Biochemist: The target is a GNAT family acetyltransferase from Imperialibacter: MHQEKILQLQATDQGLIQQIAEWYLAEWEIPVERTTKRLETHPGNNDVLFQFLLLVGDKPAATGGLSNHVGLLEAYPHLQIYKPWVSLLYTTEDYRNQGLGRQLLERIEAESLKWGYEQLYLHTFTAESLYKRLGWKEIGQVDYKSHKTAVMTKQLNPT

The starting minibinder is: MSKVESAAKFLFSLLENMLKNGPDEQSIKHFKASMKVFEKMVEELGDEELKEKYKKIIKILLFIFEILVLIYKLKQ

The two are predicted to dock like this:
Amino acid sequence: MHQEKILQLQATDQGLIQQIAEWYLAEWEIPVERTTKRLETHPGNNDVLFQFLLLVGDKPAATGGLSNHVGLLEAYPHLQIYKPWVSLLYTTEDYRNQGLGRQLLERIEAESLKWGYEQLYLHTFTAESLYKRLGWKEIGQVDYKSHKTAVMTKQLNPT
Amino acid sequence: MSKVESAAKFLFSLLENMLKNGPDEQSIKHFKASMKVFEKMVEELGDEELKEKYKKIIKILLFIFEILVLIYKLKQ
């Protein structure tokens, strides 16, 4: 089958940034301009720390990253003490359920550890059991966008 | 829902998870950090009646938390 490759997105990767922005618009109704601004100014904006893209063959198939800001914090600013966040993990419909999300998450965790982070956070309303199997723990819940949303964490260990 | 009410509900959800799963070093650390933020939010409220309401809620949260800390220490 086609080779899977994970690359780190650069702020100058305009074509890939546009692709990600279109995915996020379609999936979460995030305005394209918001996504392109965040990715084109990273990491210097101290918001998006890094972003990865997974390719199957030469076809973009999944993305996700680490950030200091997630949309949840706009509704719940008291949670801003929890950082950084694994955020905006997205896999295209054609490649779902093939472990690509797990591969990205593992890569994000490994890169975060290299950056010296000891604790990561995420929020989810649909995938709590998946993240628990991957070693994440729920710390609390909020109502977000009409969903009961788990706030989860994972402690990173050097090995 | 107000910012202070949302923060209170989140703190109760932290305690609920500690009760369900058992307290550990990490969950205790998270509660302490979130409670510190909440105490500051309550102190900065301008409405004295509302401030007194949430000071009572702080006492309830801390009472439950202290029981969970005791459970944690007994498991050591």
């Amino acid at each position: 089958m086609h080779q899977e490759k994970i690359l780190q997105l650069q702020a100058t990767d305009q074509g890939l940034i546009q692709q990600i922005a279109e995915w996020y618009l379609a999936e979460w109704e995030i305005p394209v301009e918001r996504t392109t601004k965040r990715l084109e100014t990273h990491p210097g904006n101290n918001d998006v720390l890094f972003q990865f893209l997974l390719l199957v063959g030469d076809k973009p198939a999944a993305t996700g990253g680490l950030s200091n800001h997630v949309g949840l914090l706009e509704a719940y600013p008291h949670l801003q003490i929890y950082k950084p966040w694994v955020s905006l993990l997205y896999t295209t419909e054609d490649y779902r359920n093939q472990g690509l999300g797990r591969q990205l998450l593992e890569r994000i965790e490994a890169e975060s550890l290299k950056w010296g982070y000891e604790q990561l956070y995420l929020h989810t309303f649909t995938a709590e059991s998946l993240y628990k199997r991957l070693g994440w723990k729920e710390i609390g819940q909020v109502d977000y966008k009409s969903h009961k949303t788990a706030v989860m964490t994972k402690q990173l260990n050097p090995t | 829902m107000s910012k202070v009410e949302s923060a209170a509900k989140f703190l109760f959800s932290l305690l609920e998870n500690m009760l369900k799963n058992g307290p550990d070093e990490q969950s205790i650390k998270h509660f302490k950090a979130s409670m510190k933020v909440f105490e500051k939010m309550v102190e900065e409220l301008g409405d004295e009646e509302l401030k007194e309401k949430y000071k009572k809620i702080i006492k309830i949260l801390l009472f439950i938390f202290e029981i969970l800390v005791l459970i944690y220490k007994l498991k050591q």

Where do they meet?

Structural biologist: All structures and binding effects here are computed, with nothing measured. Binder helices 1 and 2 cover the target's Tyr76 to Tyr82 stretch and neighbouring strands, which carry Gln119, Tyr121, Lys137 to Val142, Val151 and Thr153.

Biochemist: What is the expected affinity change for the Gln26→Glu + Ser34→Asp + Phe38→Leu variant? On binder helix 2, Gln26 hydrogen-bonds to target Gln119 and Ser34 to target Tyr82, while Phe38 makes no lasting contact.

Structural biologist: An increase, so this becomes the working design. Both hydrogen bonds persist, Asp34 also rests against Tyr82, and binder Phe10 reaches more of the target. Carboxylates may accept those bonds better, though no substitution can be credited alone.

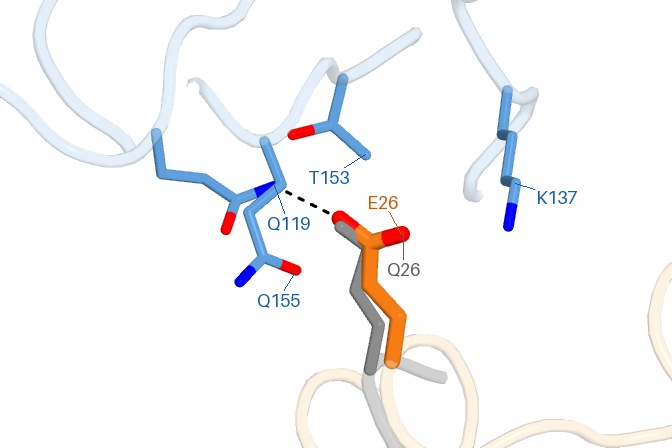
Gln26→Glu near target Gln119 and Lys137, with the old side chain gray, the new one orange and target residues blue. In every panel, a dashed line is a polar contact in that particular model; some don't hold up in repeat predictions, and the text doesn't count them.

Biochemist: Suppose Glu26→Lys + His30→Leu were introduced. What would happen to binding? Glu26 bonds to target Gln119; His30, also on helix 2, bonds to target Tyr121 and touches Tyr82, Ile139 and Thr153.

Structural biologist: It is predicted to weaken greatly, with no reliable bound arrangement. Leucine cannot make histidine's hydrogen bond, and lysine may repel target Lys137.

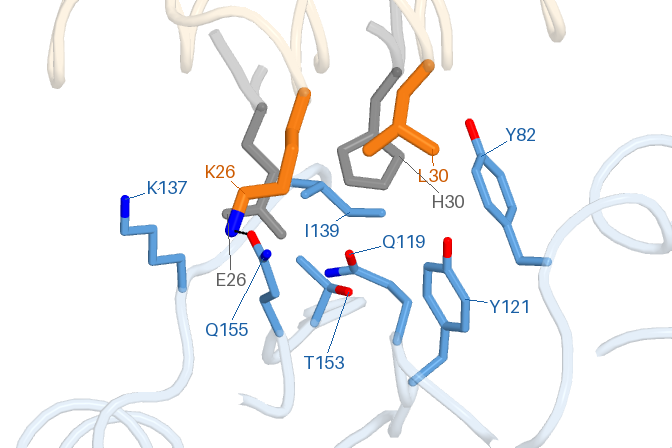
His30→Leu and Glu26→Lys near target Gln119, Tyr121 and Lys137.

Biochemist: Is the effect of Ser6→Glu + Asp34→Gln positive, negative, or null? Ser6, on helix 1, touches target Tyr76, and Asp34 bonds to target Tyr82.

Structural biologist: Essentially null in the prediction, so neither is kept. Glu6 still meets Tyr76, while Gln34 retains the Tyr82 bond and adds one to the target's His78 backbone. Position 34 apparently can manage without a charge.

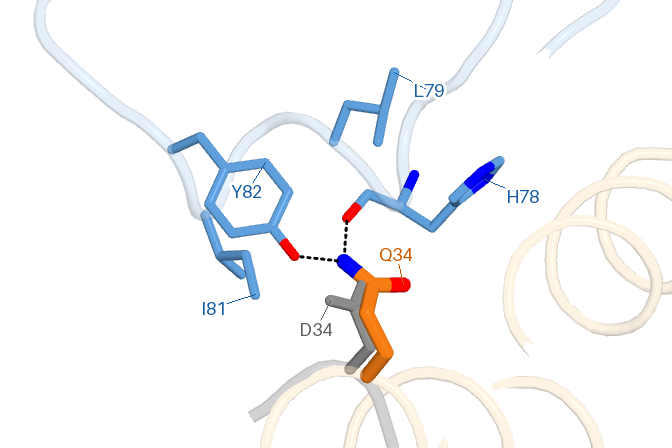
Asp34→Gln beside target His78 and Tyr82.

Biochemist: If Asp34→Leu + Met41→Arg were made, would binding suffer? Asp34 has that Tyr82 bond, and Met41 only grazes target His78.

Structural biologist: Yes, predicted binding suffers badly, and no convincing complex emerges. Leucine may leave the tyrosine hydroxyl without a partner, although the arginine could also contribute.

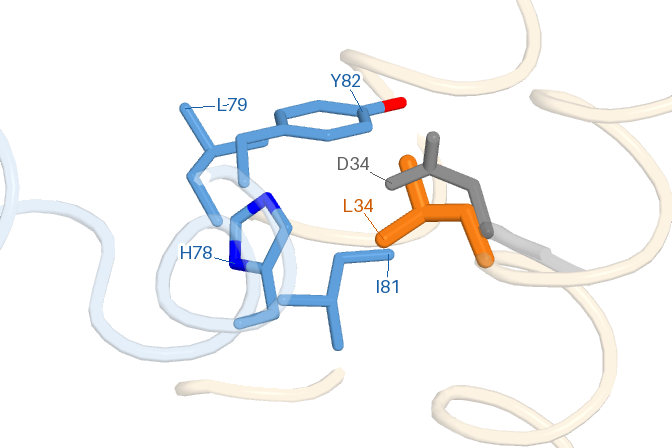
Asp34→Leu beside target His78 and Tyr82.

Biochemist: Does the Phe10→Ile + Asn17→Arg variant hold on as well? On helix 1, Phe10 nestles among target His78, Leu79, Tyr82, Ile139 to Val142 and Val151; Asn17 touches target Glu138.

Structural biologist: No, its modelled hold is far poorer and its placement uncertain. Isoleucine probably cannot fill the ring's pocket, but the arginine's effect is not separable.

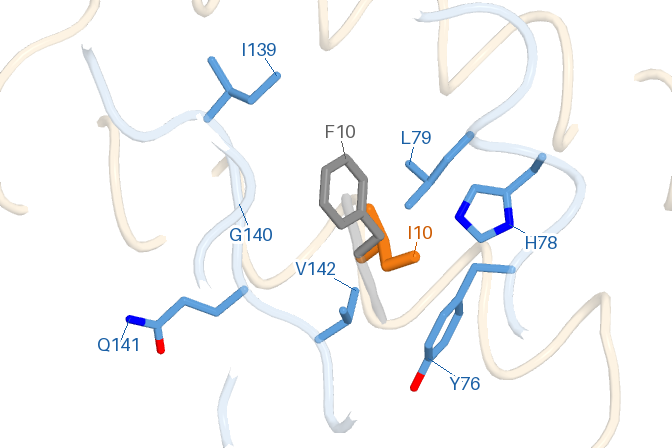
Phe10→Ile among target Leu79, Ile139 and Val142.

Biochemist: Would Asn17→Ala + His30→Phe + Asp34→Trp compromise the hold? Their present partners include target Glu138, Tyr121 and Tyr82, respectively.

Structural biologist: Yes, a severe loss is expected, without a dependable structure to inspect. Replacing two hydrogen-bonding residues with larger aromatics may both cost those bonds and crowd the tyrosines.

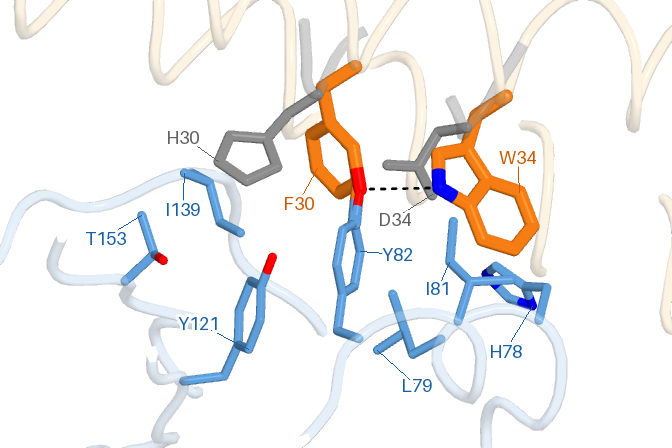
His30→Phe and Asp34→Trp near target Tyr82 and Tyr121.

Biochemist: What affinity change is expected for Leu14→Gln + Glu66→Leu? Leu14, on helix 1, leans on target Ile139; Glu66, on helix 3, has no stable target contact.

Structural biologist: A predicted increase, and both join the working design. Gln14 still leans on Ile139 and Leu66 stays off the target, so contacts do not explain the gain.

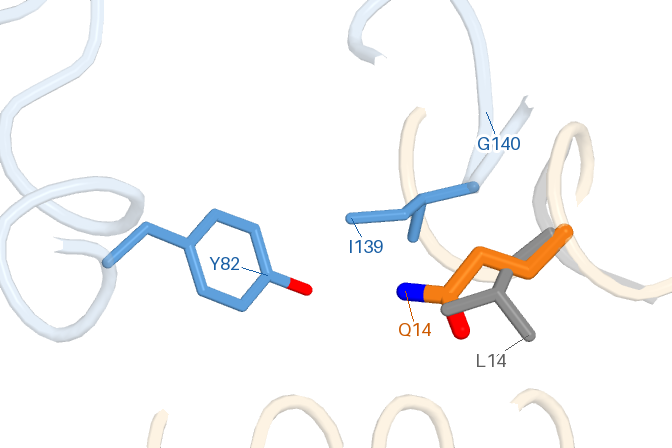
Leu14→Gln beside target Tyr82 and Ile139.

Biochemist: Suppose Lys3→Tyr + Ser6→Val + Ala7→Thr were introduced. These helix 1 residues touch target Pro77, Tyr76 and His78, respectively. What happens?

Structural biologist: Computed binding weakens. Those contacts remain and Thr7 adds a hydrogen bond to His78, but binder Phe10 loses His78 and binder Ser13 loses target Gly140. Beta-branched valine and threonine suit helices poorly and may disturb this one's seating.

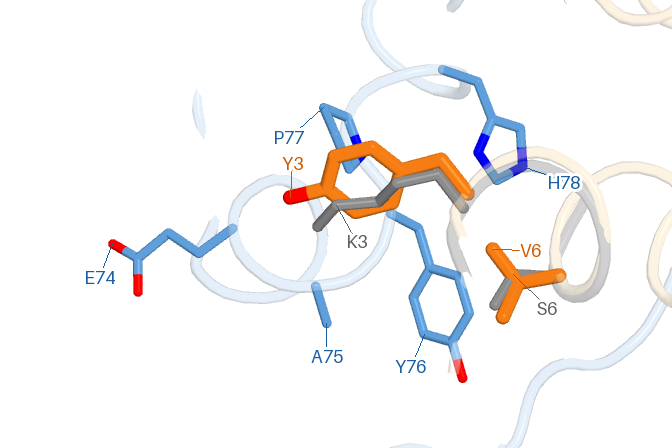
Lys3→Tyr and Ser6→Val near target Tyr76 and Pro77.

Biochemist: Is Ala7→Trp + Ser13→Asn + Asp34→Gln positive, negative, or null? Ala7 touches target His78, Ser13 bonds to the target's Gln141 backbone, and Asp34 to its Tyr82.

Structural biologist: Strongly negative by prediction, with no settled binding position. Since Gln34 is tolerated in an earlier variant, suspicion falls on added bulk at 7 or 13, where small residues lie against the target.

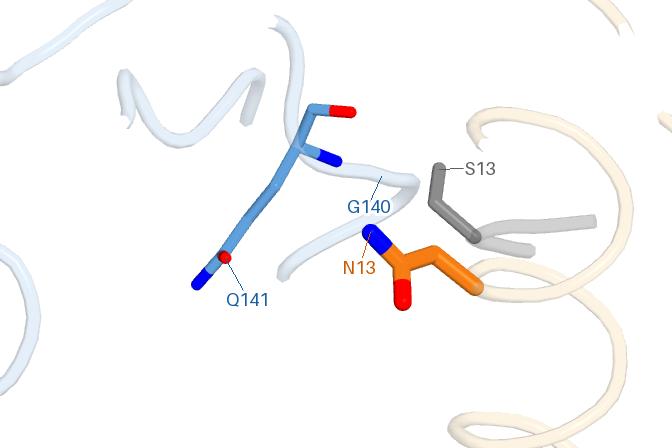
Ser13→Asn beside target Gly140 and Gln141.

Biochemist: If Val4→Ala + Leu11→Ser were made, would binding suffer? Neither helix 1 residue consistently touches the target.

Structural biologist: Yes, modelled binding suffers. The replacements make no lasting contact either, so the interface offers no clear explanation. Smaller side chains might loosen the binder's own packing.

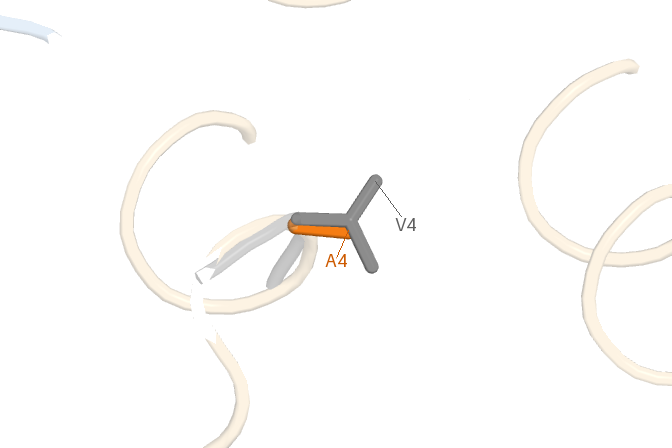
Val4→Ala, with no target residue close enough to draw.

Biochemist: Does His30→Trp + Val37→Arg hold on as well? His30 bonds to target Tyr121, and Val37, further along helix 2, contacts target His78 and Ile81.

Structural biologist: No, it is predicted to hold far less well. Trp30 reaches target Lys137 but loses Tyr82 and the Tyr121 bond, while Arg37 keeps only Ile81. Binder Glu26 also loses its Gln119 bond, suggesting that the larger residues displace helix 2.

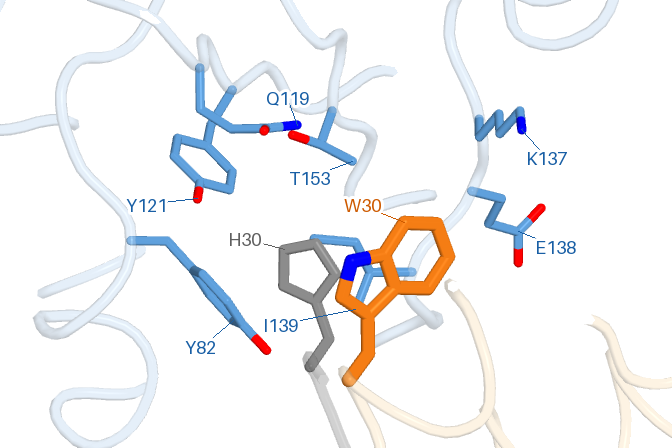
His30→Trp among target Tyr121, Lys137 and Ile139.

Biochemist: Would Lys3→Arg + Gln14→Met compromise the hold? Lys3 touches target Pro77, and Gln14 target Ile139.

Structural biologist: Unlikely; the computed hold is about the same, and the working design stays. Both contacts survive, perhaps because each replacement is similarly long and flexible.

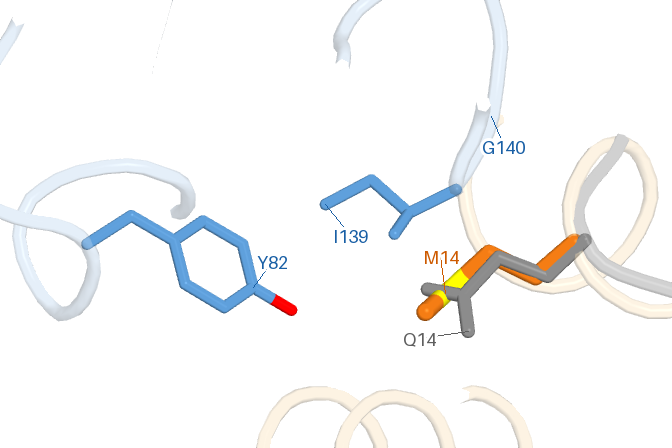
Gln14→Met beside target Tyr82 and Ile139.

Biochemist: What is the expected change for Asp24→Asn + Asp34→Glu? Asp24, in a binder loop, forms a salt bridge with target Lys137; Asp34 bonds to target Tyr82.

Structural biologist: A large decrease in predicted affinity. Glu34 bonds to both His78 and Tyr82 of the target, but Asn24 loses contact. The missing salt bridge is a plausible cause, though the longer glutamate could also shift the fit.

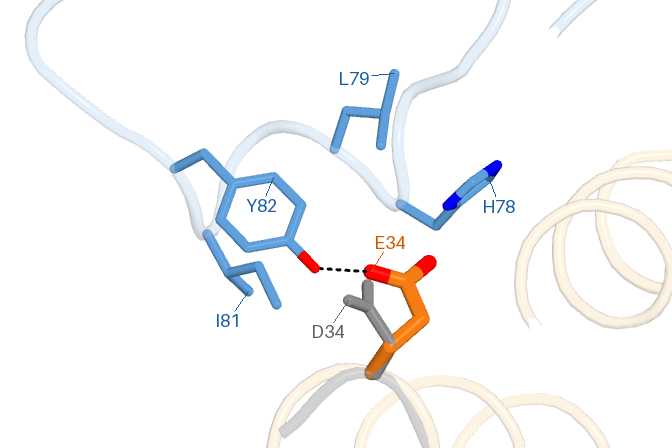
Asp34→Glu beside target His78 and Tyr82.

Biochemist: Suppose Ser6→Glu + Gln14→Phe were introduced, where the binder touches target Tyr76 and Ile139. What happens?

Structural biologist: Modelled binding weakens sharply. Both contacts persist, but binder Phe10 loses target Ile139 and Gln141, and binder Ser13 loses Gly140. Glu6 is tolerated in an earlier variant, so the rigid ring at 14 may be pushing its neighbours off the strand.

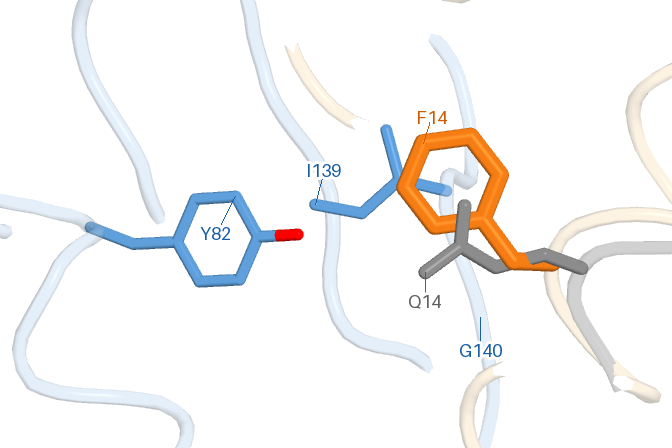
Gln14→Phe beside target Ile139 and Gly140.

Biochemist: Is Pro23→Ala + Glu49→Lys positive, negative, or null? Neither the loop's Pro23 nor helix 3's Glu49 steadily engages the target.

Structural biologist: Positive in the prediction, and both enter the working design. Neither new residue makes lasting contact, though binder Asp34 regains packing against target Tyr82. The cause is unclear; removing proline might let the loop carrying Asp24 settle better.

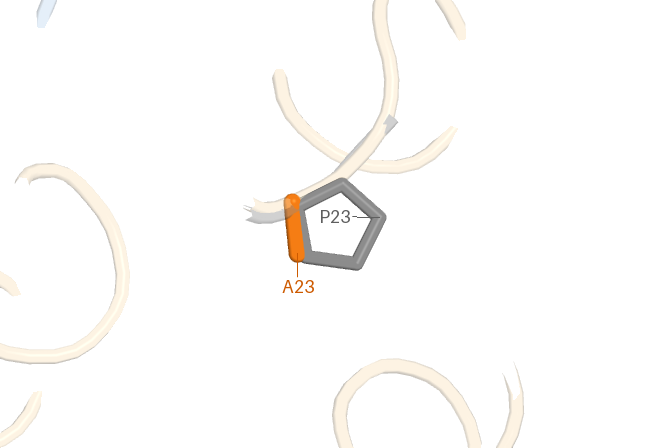
Pro23→Ala, with no target residue close enough to draw.

Biochemist: If His30→Leu + Glu48→Lys were made, would binding suffer? His30 still meets target Tyr82, Tyr121, Ile139 and Thr153; Glu48, on helix 3, lies off the interface.

Structural biologist: Yes, predicted binding suffers greatly. Leu30 keeps only Ile139, and binder Asp34 stops packing against Tyr82. With Lys48 off the target, losing histidine's ring and hydrogen bond seems the likelier cause.

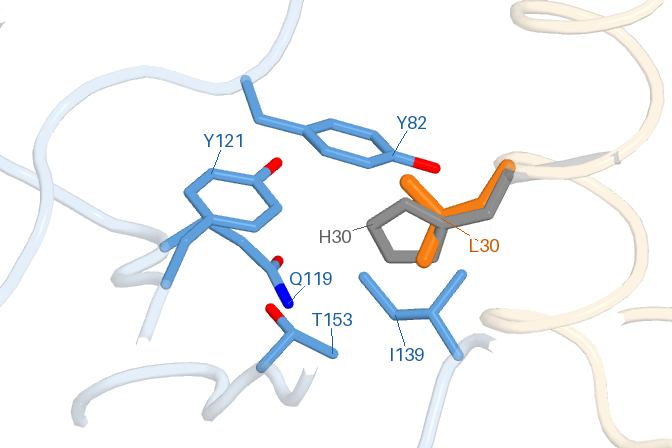
His30→Leu among target Tyr82, Tyr121 and Ile139.

Biochemist: Does Phe10→Tyr + Asn17→Gln + Glu26→Arg hold on as well? Phe10 fills its pocket, Asn17 bonds to the target's Glu138 backbone, and Glu26 now pairs with target Lys137 as well as Gln119.

Structural biologist: No, the expected hold is much weaker, and the complex cannot be modelled reliably. A buried hydroxyl, an overlong amide or arginine facing Lys137 could each contribute.

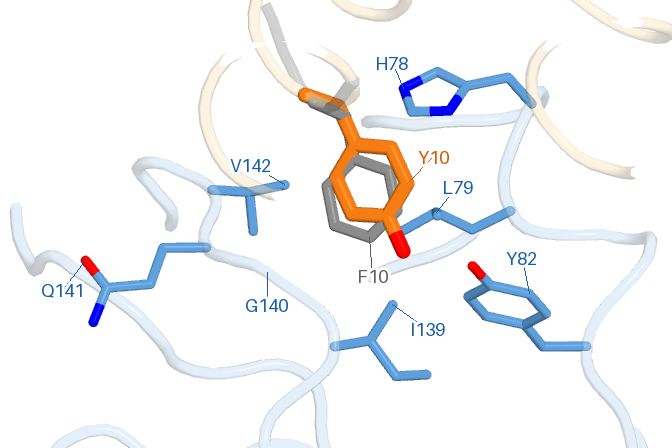
Phe10→Tyr, overlaid on the working design's pose, among target Leu79, Tyr82 and Val142.

Biochemist: Would His30→Leu + Leu70→Lys compromise the hold? His30 has those same four partners, while Leu70, on helix 3, has none on the target.

Structural biologist: Yes, the computed hold weakens. Leu30 again touches only target Ile139, and Lys70 stays off the interface. The loss is milder than with Glu48→Lys, but its recurrence points to histidine's importance.

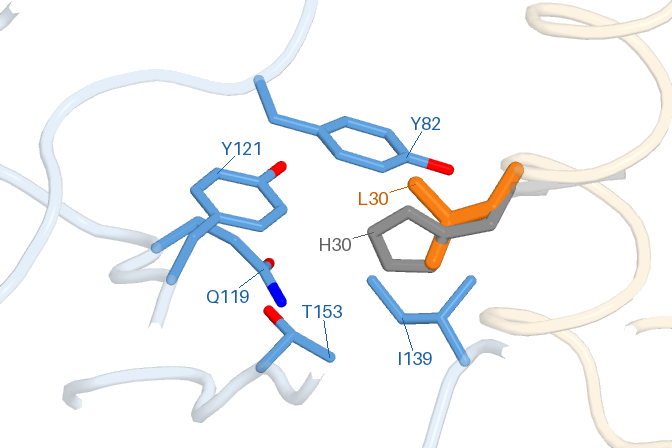
His30→Leu near target Tyr121, Ile139 and Thr153.

Biochemist: What change is expected for Ala7→Asp + His30→Met + Ala33→Met? Ala7 touches target His78, His30 bonds to target Tyr121, and Ala33 just brushes target Ile81.

Structural biologist: A large predicted decrease, leaving no trustworthy bound structure. Methionine probably cannot replace histidine's bond, and either alanine's replacement may crowd the interface.

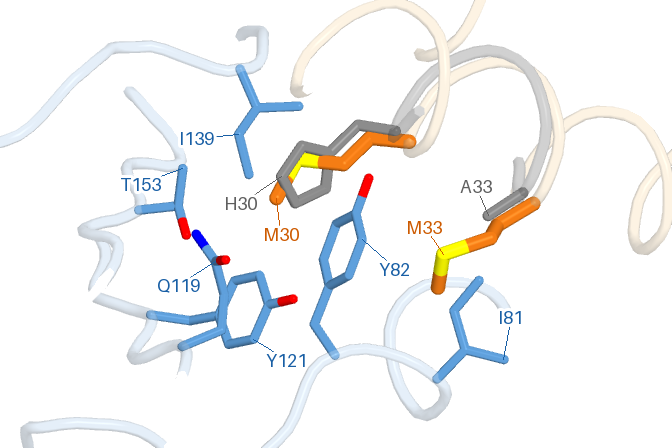
His30→Met and Ala33→Met near target Ile81, Tyr82 and Tyr121.

Biochemist: Which design comes out best overall?

Structural biologist: The one carrying Leu14→Gln + Pro23→Ala + Gln26→Glu + Ser34→Asp + Phe38→Leu + Glu49→Lys + Glu66→Leu. It has a confidently modelled interface and is predicted to bind far better than the start.

Its sequence is: MSKVESAAKFLFSQLENMLKNGADEESIKHFKADMKVLEKMVEELGDEKLKEKYKKIIKILLFIFLILVLIYKLKQ

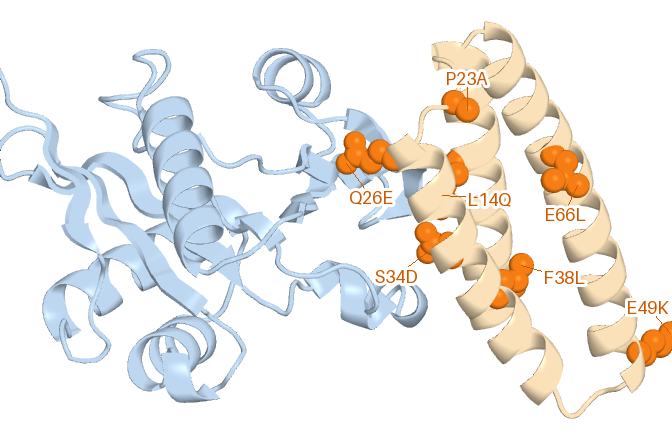
The final complex, with the target pale blue, the binder pale orange and side chains that differ from the start as orange spheres.

Biochemist: So what does this target want from a binder?

Structural biologist: On binder helix 1, the predictions favor Phe10 in the largely hydrophobic pocket, small residues at 7 and 13, a flexible glutamine or methionine at 14, and Asn17 against target Glu138. On helix 2, they favor His30 bonding to target Tyr121, a polar partner such as Asp34 for target Tyr82, and compact Val37. Acidic residues at 24 and 26 complement target Lys137.

They disfavor replacing Phe10 or His30, positive charge at 26, hydrophobic residues at 34, aromatic bulk at 7 or 14, and trimming Val4 and Leu11 together. Because the substitutions come in groups, each single-position preference remains an inference.